Student: The target is a lipocalin-like domain-containing protein from Flavihumibacter, possibly just one domain of it, and the binder is a nanobody.

Target sequence: MKKLFWLTITICFLGSCKKAIEKKKEDIVLDAMTNGQWYVHSFREGSKDITGDFAPYSFQFYRDGRVSALSEGSEDKGTWAADVDARTITSDFPNAADPVRKLNAAWKITDNSWDYVKAETTVQGIKNLLHLKKK

Starting nanobody: QVQLQESGGGLVQAGGSLRLSCVASGRNVSILTAVWFRQAPGKERKFVAAIIGSRTNYAESVKGRFTISRDNAKNTVHLQMNSLKPEDTAVYYCHSLISGTNLAYWGKGTQVTVSS

Computed backbone of the complex, before any changes:
């Protein structure tokens, strides 16, 4: 009976299962981020709350890695990527002024759902806390 | 102190190739993202190509001709430019987010000149 060899062959495909799970996680993140627009619900720069500076902005993420910071009559173009294993979202708006420029970082995701993301980064010893929500 | 330095620019005939490099230097730093921009005289700086993680993106005008890649061992990002055209003439800038500082930096630029 070759049932044990069949089970062994099934076990040998476990690497393929990990790869499929990884791809599914990436697709879920892409779906969540690109569905609708986002706004900054809160931004703390160390002890300073600068959330109000972001009030004019909304953010549209695209599956091809583009992101737009939209304000009345203007657009700051940037790039973004998620790293599922590292639990980070990296964004970079190379030509943006503050406040959008303050989003140029690798953001470690601390909590998230379909309609919100909480993240943190440290810049020169100052911890920044970001809370994005869907509009 | 963190610095980005571009290299590999120069004069080349139309149809030729160049390979640009962007090297990050500093203590305990590595490139997280890299974006190439180019600026022709009197023009605004325009997006060329980006690499973030495993993802690459290209401006439509360079798709199929330019390839961005990363060499993590050398802390270097490359832009391979093939089938160069006179309209590719510009100063090329590297813009990179650096892990050691979590800040983005610009290089000083490298000139690419494509003669017809």
């Amino acid at each position: 009976m070759k049932k044990l060899f069949w089970l062994t062959i099934t076990i040998c495909f476990l690497g393929s299962c990990k790869k499929a799970i990884e791809k599914k996680k990436e697709d879920i993140v892409l779906d969540a981020m690109t569905n609708g627009q986002w706004y900054v619900h809160s931004f703390r720069e160390g002890s300073k709350d600068i959330t109000g500076d972001f009030a004019p902005y909304s953010f549209q993420f695209y599956r091809d890695g583009r992101v737009s910071a939209l304000s009345e009559g203007s657009e700051d173009k940037g790039t973004w990527a998620a790293d599922v294993d590292a639990r980070t979202i990296t964004s970079d708006f190379p030509n943006a002024a503050d406040p959008v420029r303050k989003l140029n970082a690798a953001w470690k995701i601390t909590d998230n759902s379909w309609d919100y993301v909480k993240a943190e980064t440290t810049v020169q010893g100052i911890k920044n806390l970001l809370h994005l929500k869907k509009k | 102190q963190v610095q980005l330095q571009e290299s590999g620019g120069g004069l080349v005939q139309a149809g030729g190739s160049l390979r640009l490099s962007c090297v990050a230097s500093g203590r305990n730093v590595s490139i997280l993202t890299a974006v190439w921009f180019r600026q022709a005289p009197g023009k605004e700086r325009k997006f060329v190509a980006a690499i973030i993680g495993s993802r690459t993106n290209y401006a439509e005008s360079v798709k199929g001709r330019f390839t961005i890649s990363r060499d993590n061992a050398k802390n270097t990002v490359h832009l391979q430019m093939n089938s160069l055209k006179p309209e590719d003439t510009a100063v090329y800038y590297c813009h990179s987010l650096i892990s050691g500082t979590n800040l983005a930096y610009w290089g000083k630029g490298t000139q690419v000149t494509v003669s017809s």

Which part of the target forms the site?

Tutor: The modelled site lies mostly on strands, at target G65, R66, G78 to A81, T90 to D92, A105, A106 and T121 to V123. The target's loops add R63, D64, P94, N95, N104 and Q124, while its E26 and L30 are helical. Numbering runs sequentially along each chain, without an antibody scheme. All structures and binding changes here are computed, and none is confirmed by measurement.

Student: The first trial makes T101->N and L103->V in the binder's CDR3. Do these mutations improve it?

Tutor: The starting design has no reliable pose, so the old contacts are unknown, but it appears so: predicted binding improves. Binder N101 makes a backbone-to-backbone hydrogen bond with target Q124, and binder V103 rests against the same residue. This may anchor the loop, though neither mutation can take the credit alone. Both carry forward into the parent, the best design so far, on which each new trial builds.

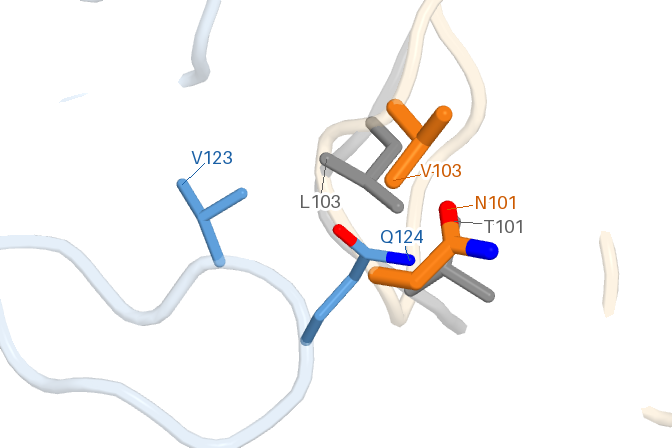
T101->N and L103->V beside target V123 and Q124, with old side chains gray, new ones orange and target residues blue. Each close-up shows one of several predicted models, with close polar atoms joined by dashes; the text goes by what most predictions agree on, which may be fewer bonds.

Student: Binder H95, in CDR3, hydrogen-bonds to target D92 and lies against target P94. Is H95->Y neutral for binding?

Tutor: No, it is predicted to be very detrimental. The variant has no dependable placement on the target, so there are no new contacts to explain why this parent takes the larger ring so poorly. The parent keeps H95.

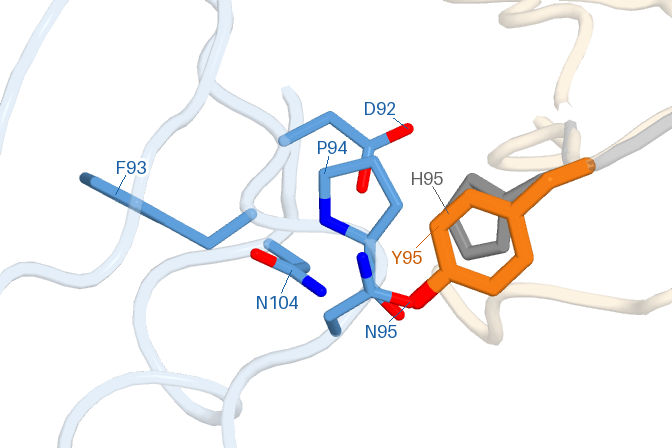
H95->Y laid onto the parent's pose, near target D92, P94 and N104.

Student: Binder N57, in CDR2, only grazes target D64 and R66. After N57->E, does binding go down?

Tutor: Yes, predicted binding drops steeply, and no clear pose emerges. A negative charge near target D64 may be unfavorable, although the positive target R66 is also close, so that reading is tentative. The mutation is dropped.

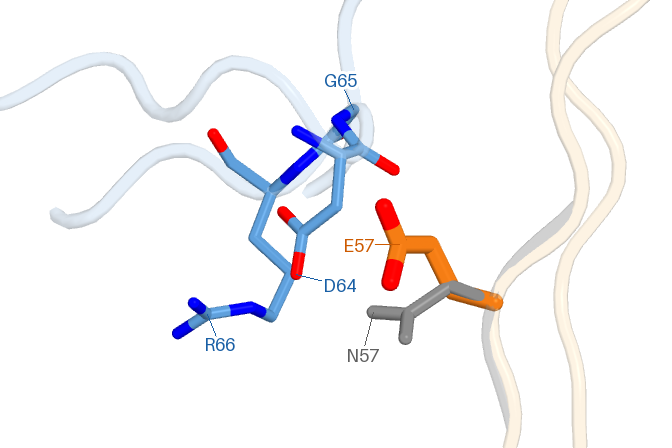
N57->E laid onto the parent's pose, near target D64, G65 and R66.

Student: Binder A50, also in CDR2, just reaches target T79. Would you class A50->Q as affinity-enhancing, affinity-reducing or neutral?

Tutor: Neutral, by prediction. The longer glutamine sits more fully against target T79, but the added contact may only repay the cost of taking a flexible, polar side chain out of water. The parent keeps A50.

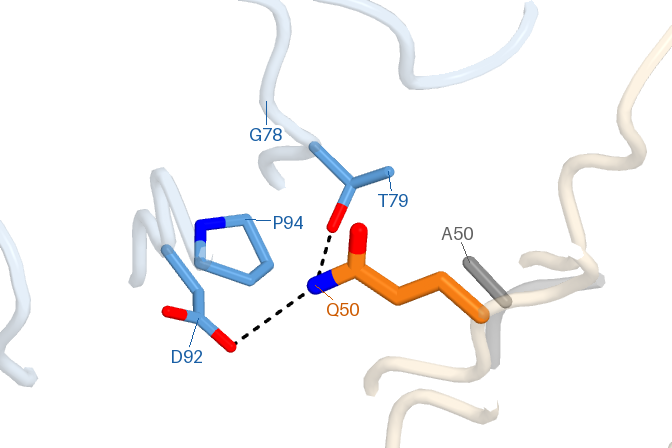
A50->Q with target G78, T79, D92 and P94.

Student: Binder V35, in CDR1, rests on target P94. Is V35->Y likely to reinforce the interaction?

Tutor: Yes, the predicted gain is large. Tyrosine hydrogen-bonds to the backbone of target T79 and D92 and to the T79 side chain, while packing against both residues and target P94. Binder L97 also gains contact with target D92. The ring probably spans a space that valine cannot, bringing its hydroxyl to polar groups on the strands. Y35 joins the parent.

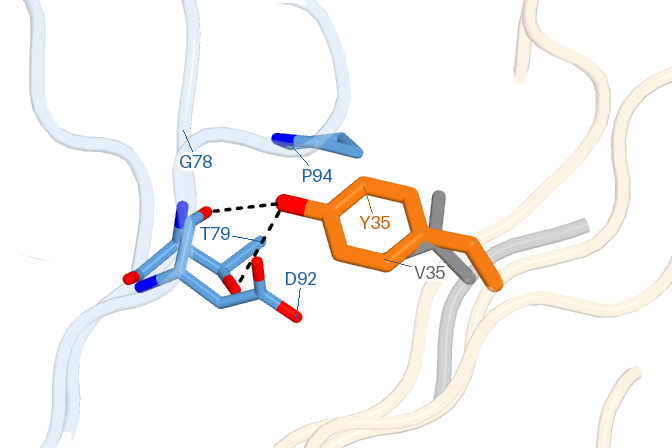
V35->Y with target G78, T79, D92 and P94.

Student: In this parent, binder H95 hydrogen-bonds to target D92 and packs against target D92 and P94. Is the binder improved by H95->Y now?

Tutor: It appears so: predicted binding improves, and Y95 is kept. Tyrosine makes the same kinds of contact with the same partners, so these do not explain the gain. The parent differs from the earlier attempt only by Y35, which may settle the binder in a pose that accommodates the larger ring. A mutation's effect can reverse when another position changes.

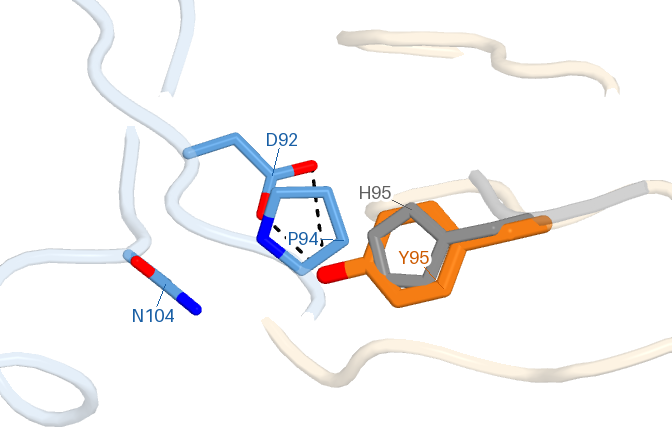
H95->Y with target D92, P94 and N104.

Student: Binder N102, in CDR3, lies against target A105 and hydrogen-bonds to target T121 and the backbone of target A106 and T122. Is N102->T a neutral change?

Tutor: No, it is strongly detrimental in the prediction. Threonine still meets target A105 but loses the hydrogen bonds, and new packing between binder N101 and target Q124 does not compensate. Asparagine's amide can donate and accept hydrogen bonds through separate atoms, probably bridging partners that a short hydroxyl side chain cannot. N102 stays.

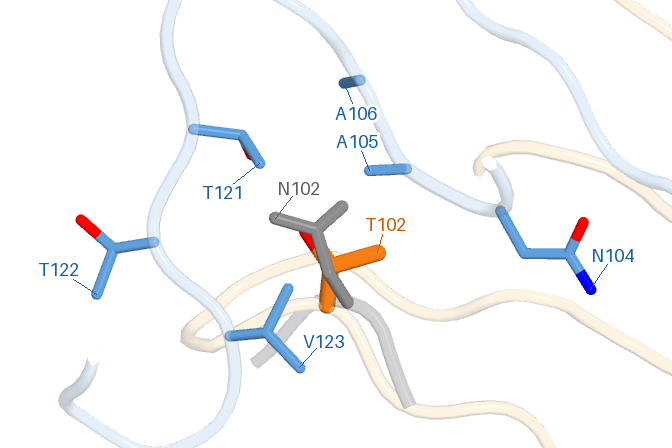
N102->T with target A105, A106, T121 and T122.

Student: Next come Y95->H and N102->G together. Binder Y95 engages target D92 and P94, and binder N102 has the network just described. Does binding fall?

Tutor: Yes, computed binding falls a long way. Histidine keeps the hydrogen bond to target D92 and the contact with target P94, but no longer packs against D92. Glycine merely skims target N104 and V123, and binder L32 loses contact with target A106. Removing the amide plausibly hurts, but the trial also undoes a helpful mutation, so the blame cannot be apportioned. Neither is kept.

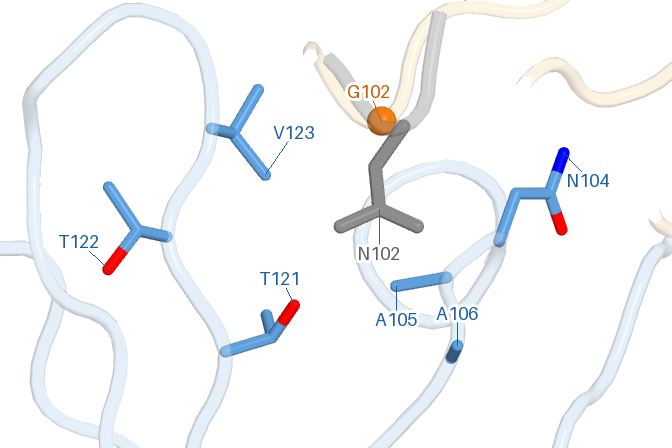
N102->G with target N104, A105, A106 and T121 to V123.

Student: Binder T33, in CDR1, both touches and hydrogen-bonds to target D92. How would you classify T33->S for affinity?

Tutor: Affinity-enhancing, as modelled. Serine keeps both interactions with target D92, so the contacts leave the gain unexplained. Perhaps shedding the methyl group lets the hydroxyl sit more comfortably. S33 carries forward.

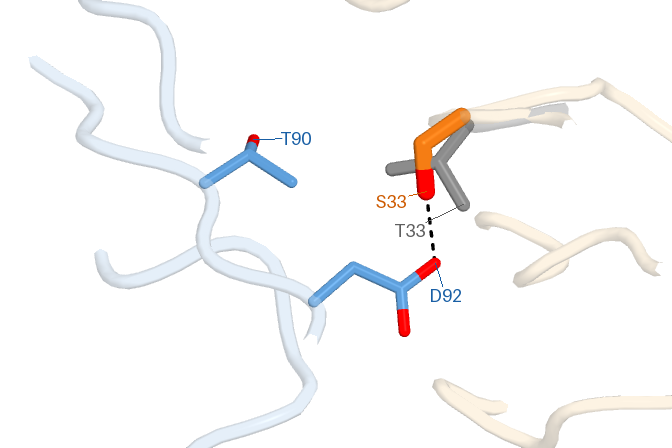
T33->S with target T90 and D92.

Student: Binder N102 still links target A105, A106, T121 and T122. Is N102->V likely to strengthen the interaction?

Tutor: No, it is predicted to undermine it badly, leaving no trustworthy pose. Valine is similar in size to asparagine, but its side chain cannot hydrogen-bond, which again suggests that this spot needs the amide. The parent is unchanged.

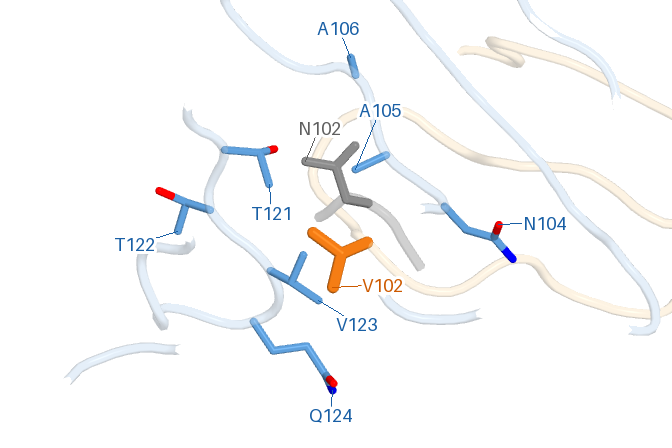
N102->V laid onto the parent's pose, near target A105, A106, T121 and T122.

Student: Binder Y35 hydrogen-bonds to target T79 and D92 and covers target P94 as well. Does Y35->L improve the binder?

Tutor: It appears not; predicted binding worsens greatly. Leucine retains only the contact with target P94. Elsewhere, binder F37 parts from target N95, binder V103 parts from target Q124, and binder N57 loses a hydrogen bond to the backbone of target D64. Such scattered losses suggest that tyrosine helps position the whole nanobody. Y35 stays.

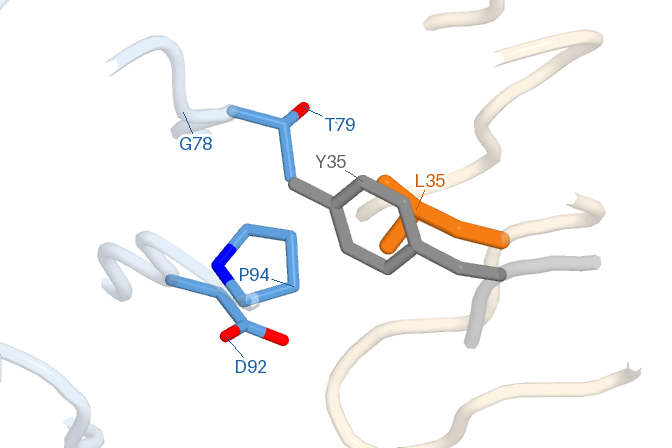
Y35->L with target G78, T79, D92 and P94.

Student: Binder L97, in CDR3, nestles among target D92, N104 and A105. Is L97->W neutral as far as binding goes?

Tutor: No, it is computed to be highly detrimental, and the variant finds no convincing pose. Tryptophan is probably too bulky for the space that leucine occupies. The parent keeps L97.

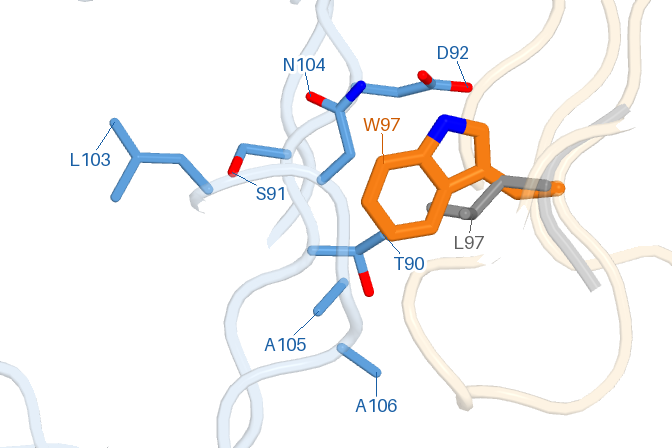
L97->W laid onto the parent's pose, near target D92, N104 and A105.

Student: Back at binder Y35, with its hold on target T79, D92 and P94, does binding go down after Y35->I?

Tutor: Yes, sharply in the prediction, with no reliable pose to inspect. Like leucine, isoleucine offers hydrophobic bulk without a ring or hydroxyl, so it presumably cannot replace the hydrogen bonds to the strands. It is not kept.

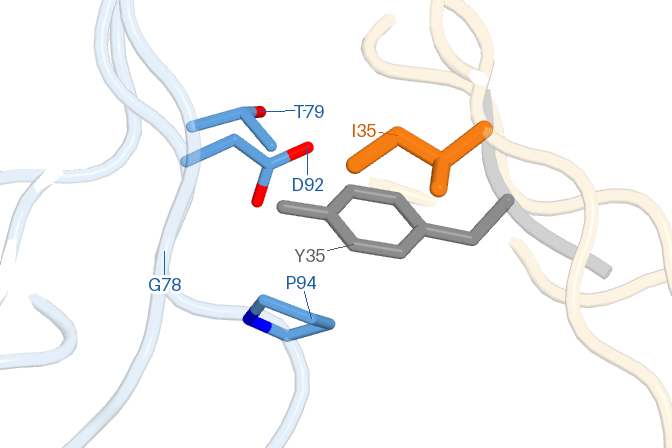
Y35->I with target G78, T79, D92 and P94.

Student: Y35->V replaces that same tyrosine, and its contacts, with the starting residue. Is it affinity-enhancing, affinity-reducing or neutral?

Tutor: Strongly affinity-reducing, by prediction, and the pose becomes uncertain. Binder S33 and Y95 apparently cannot make up for the missing tyrosine, so Y35 remains.

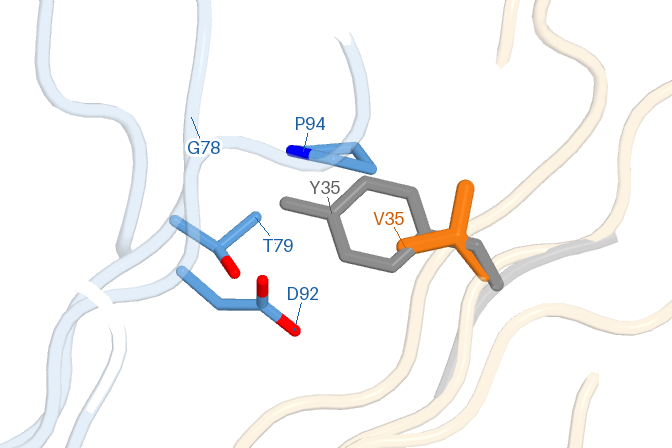
Y35->V laid onto the parent's pose, near target G78, T79, D92 and P94.

Student: In the current parent, binder N101 only brushes target T122, V123 and Q124. Is N101->S likely to reinforce the interaction?

Tutor: No, predicted binding is left about as it is. Serine brushes the same residues, suggesting that this side chain contributes little, unlike its neighbor at binder position 102. The parent keeps N101.

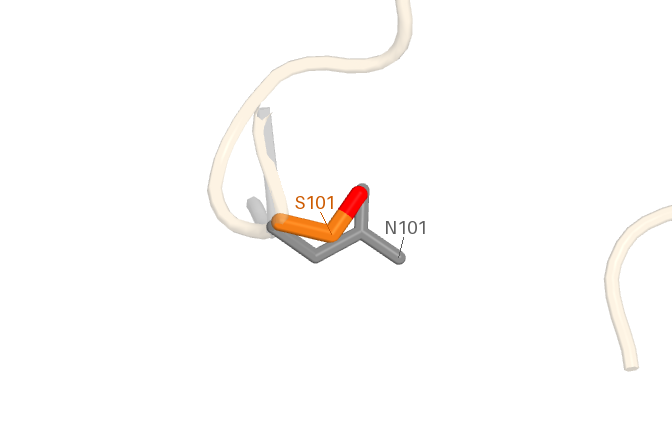
N101->S, with no target residue close enough to be drawn.

Student: Now L97->V comes with N102->D. Binder L97 touches target D92, N104 and A105, while binder N102 hydrogen-bonds to target A106, T121 and T122. Is the binder improved?

Tutor: It appears not; modelled binding is far worse, without a settled pose. Valine shortens the hydrophobic side chain, and aspartate trades the amide's hydrogen-bond donor for a negative charge. Either or both could be responsible, and neither is carried forward.

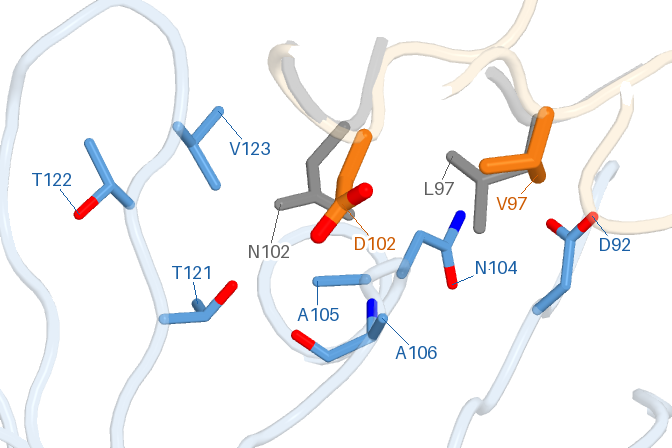
L97->V and N102->D laid onto the parent's pose, near target D92, N104, A105, A106, T121 and T122.

Student: Binder I52, in CDR2, lies across target T79, W80, A81 and T90. Is I52->T a neutral change?

Tutor: Yes, it is predicted to be about neutral. Threonine covers the same residues and adds a hydrogen bond to target T79. Binder R55 gains contact with target L30, and binder N101 regains its backbone hydrogen bond with target Q124. The new bonds may simply replace bonds to water, or offset lost hydrophobic surface. I52 stays.

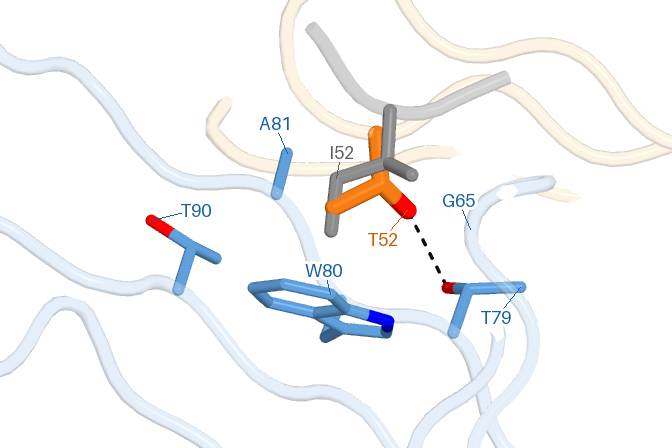
I52->T with target T79, W80, A81 and T90.

Student: Binder N57 hydrogen-bonds to the backbone of target D64 in this parent. Does binding drop after N57->L?

Tutor: No, predicted binding stays roughly level. Leucine gives up that bond and leans on target G65 and R66, while binder N101 again forms its backbone bond with target Q124. Packing seems able to stand in for the polar contact. Glutamate's poor showing may therefore reflect its charge, though that trial has a different parent. N57 is retained.

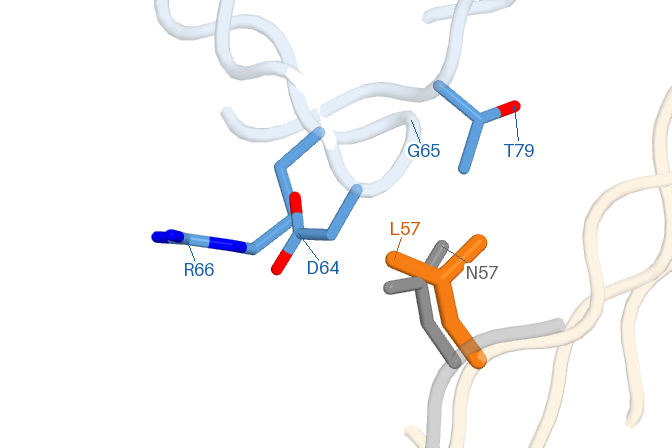
N57->L with target D64, G65, R66 and T79.

Student: Which design is best overall?

Tutor: The one carrying T33->S, V35->Y, H95->Y, T101->N and L103->V. It is predicted to bind far better than the start, with a confidently modelled interface.

Final nanobody: QVQLQESGGGLVQAGGSLRLSCVASGRNVSILSAYWFRQAPGKERKFVAAIIGSRTNYAESVKGRFTISRDNAKNTVHLQMNSLKPEDTAVYYCYSLISGNNVAYWGKGTQVTVSS

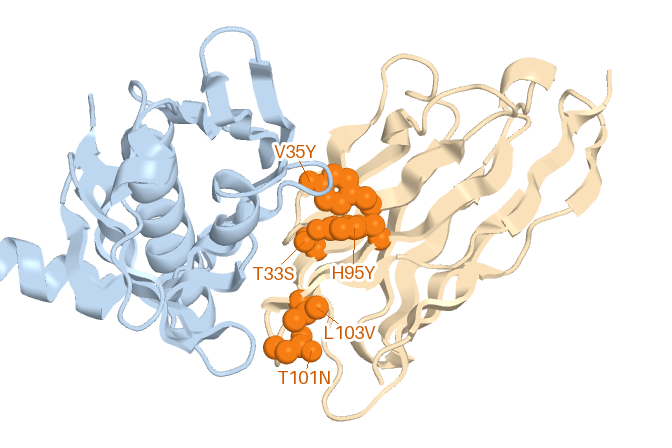
The whole final complex, with the target pale blue, the binder pale orange and side chains that differ from the start as orange spheres.

Student: What does this target want from a binder?

Tutor: The predictions favor two anchors that hydrogen-bond to the target's backbone. One is tyrosine at binder position 35, reaching target T79 and D92 while packing against target P94. The other is asparagine at binder position 102, bridging target A106, T121 and T122.

Around target D92, they favor a small hydroxyl side chain at binder S33, a medium hydrophobic one at binder L97, and tyrosine at binder position 95, provided Y35 is present. Binder L32, F37 and V103 add modelled packing, and binder R55 forms a salt bridge with target E26, but no trial isolates their contributions. There is more freedom at binder positions 50, 52, 57 and 101, where glutamine, threonine, leucine and serine, respectively, change little.

On the binder, the predictions argue against aliphatic residues at 35, giving up the amide at 102, tryptophan at 97 and, at least in an early parent, glutamate at 57.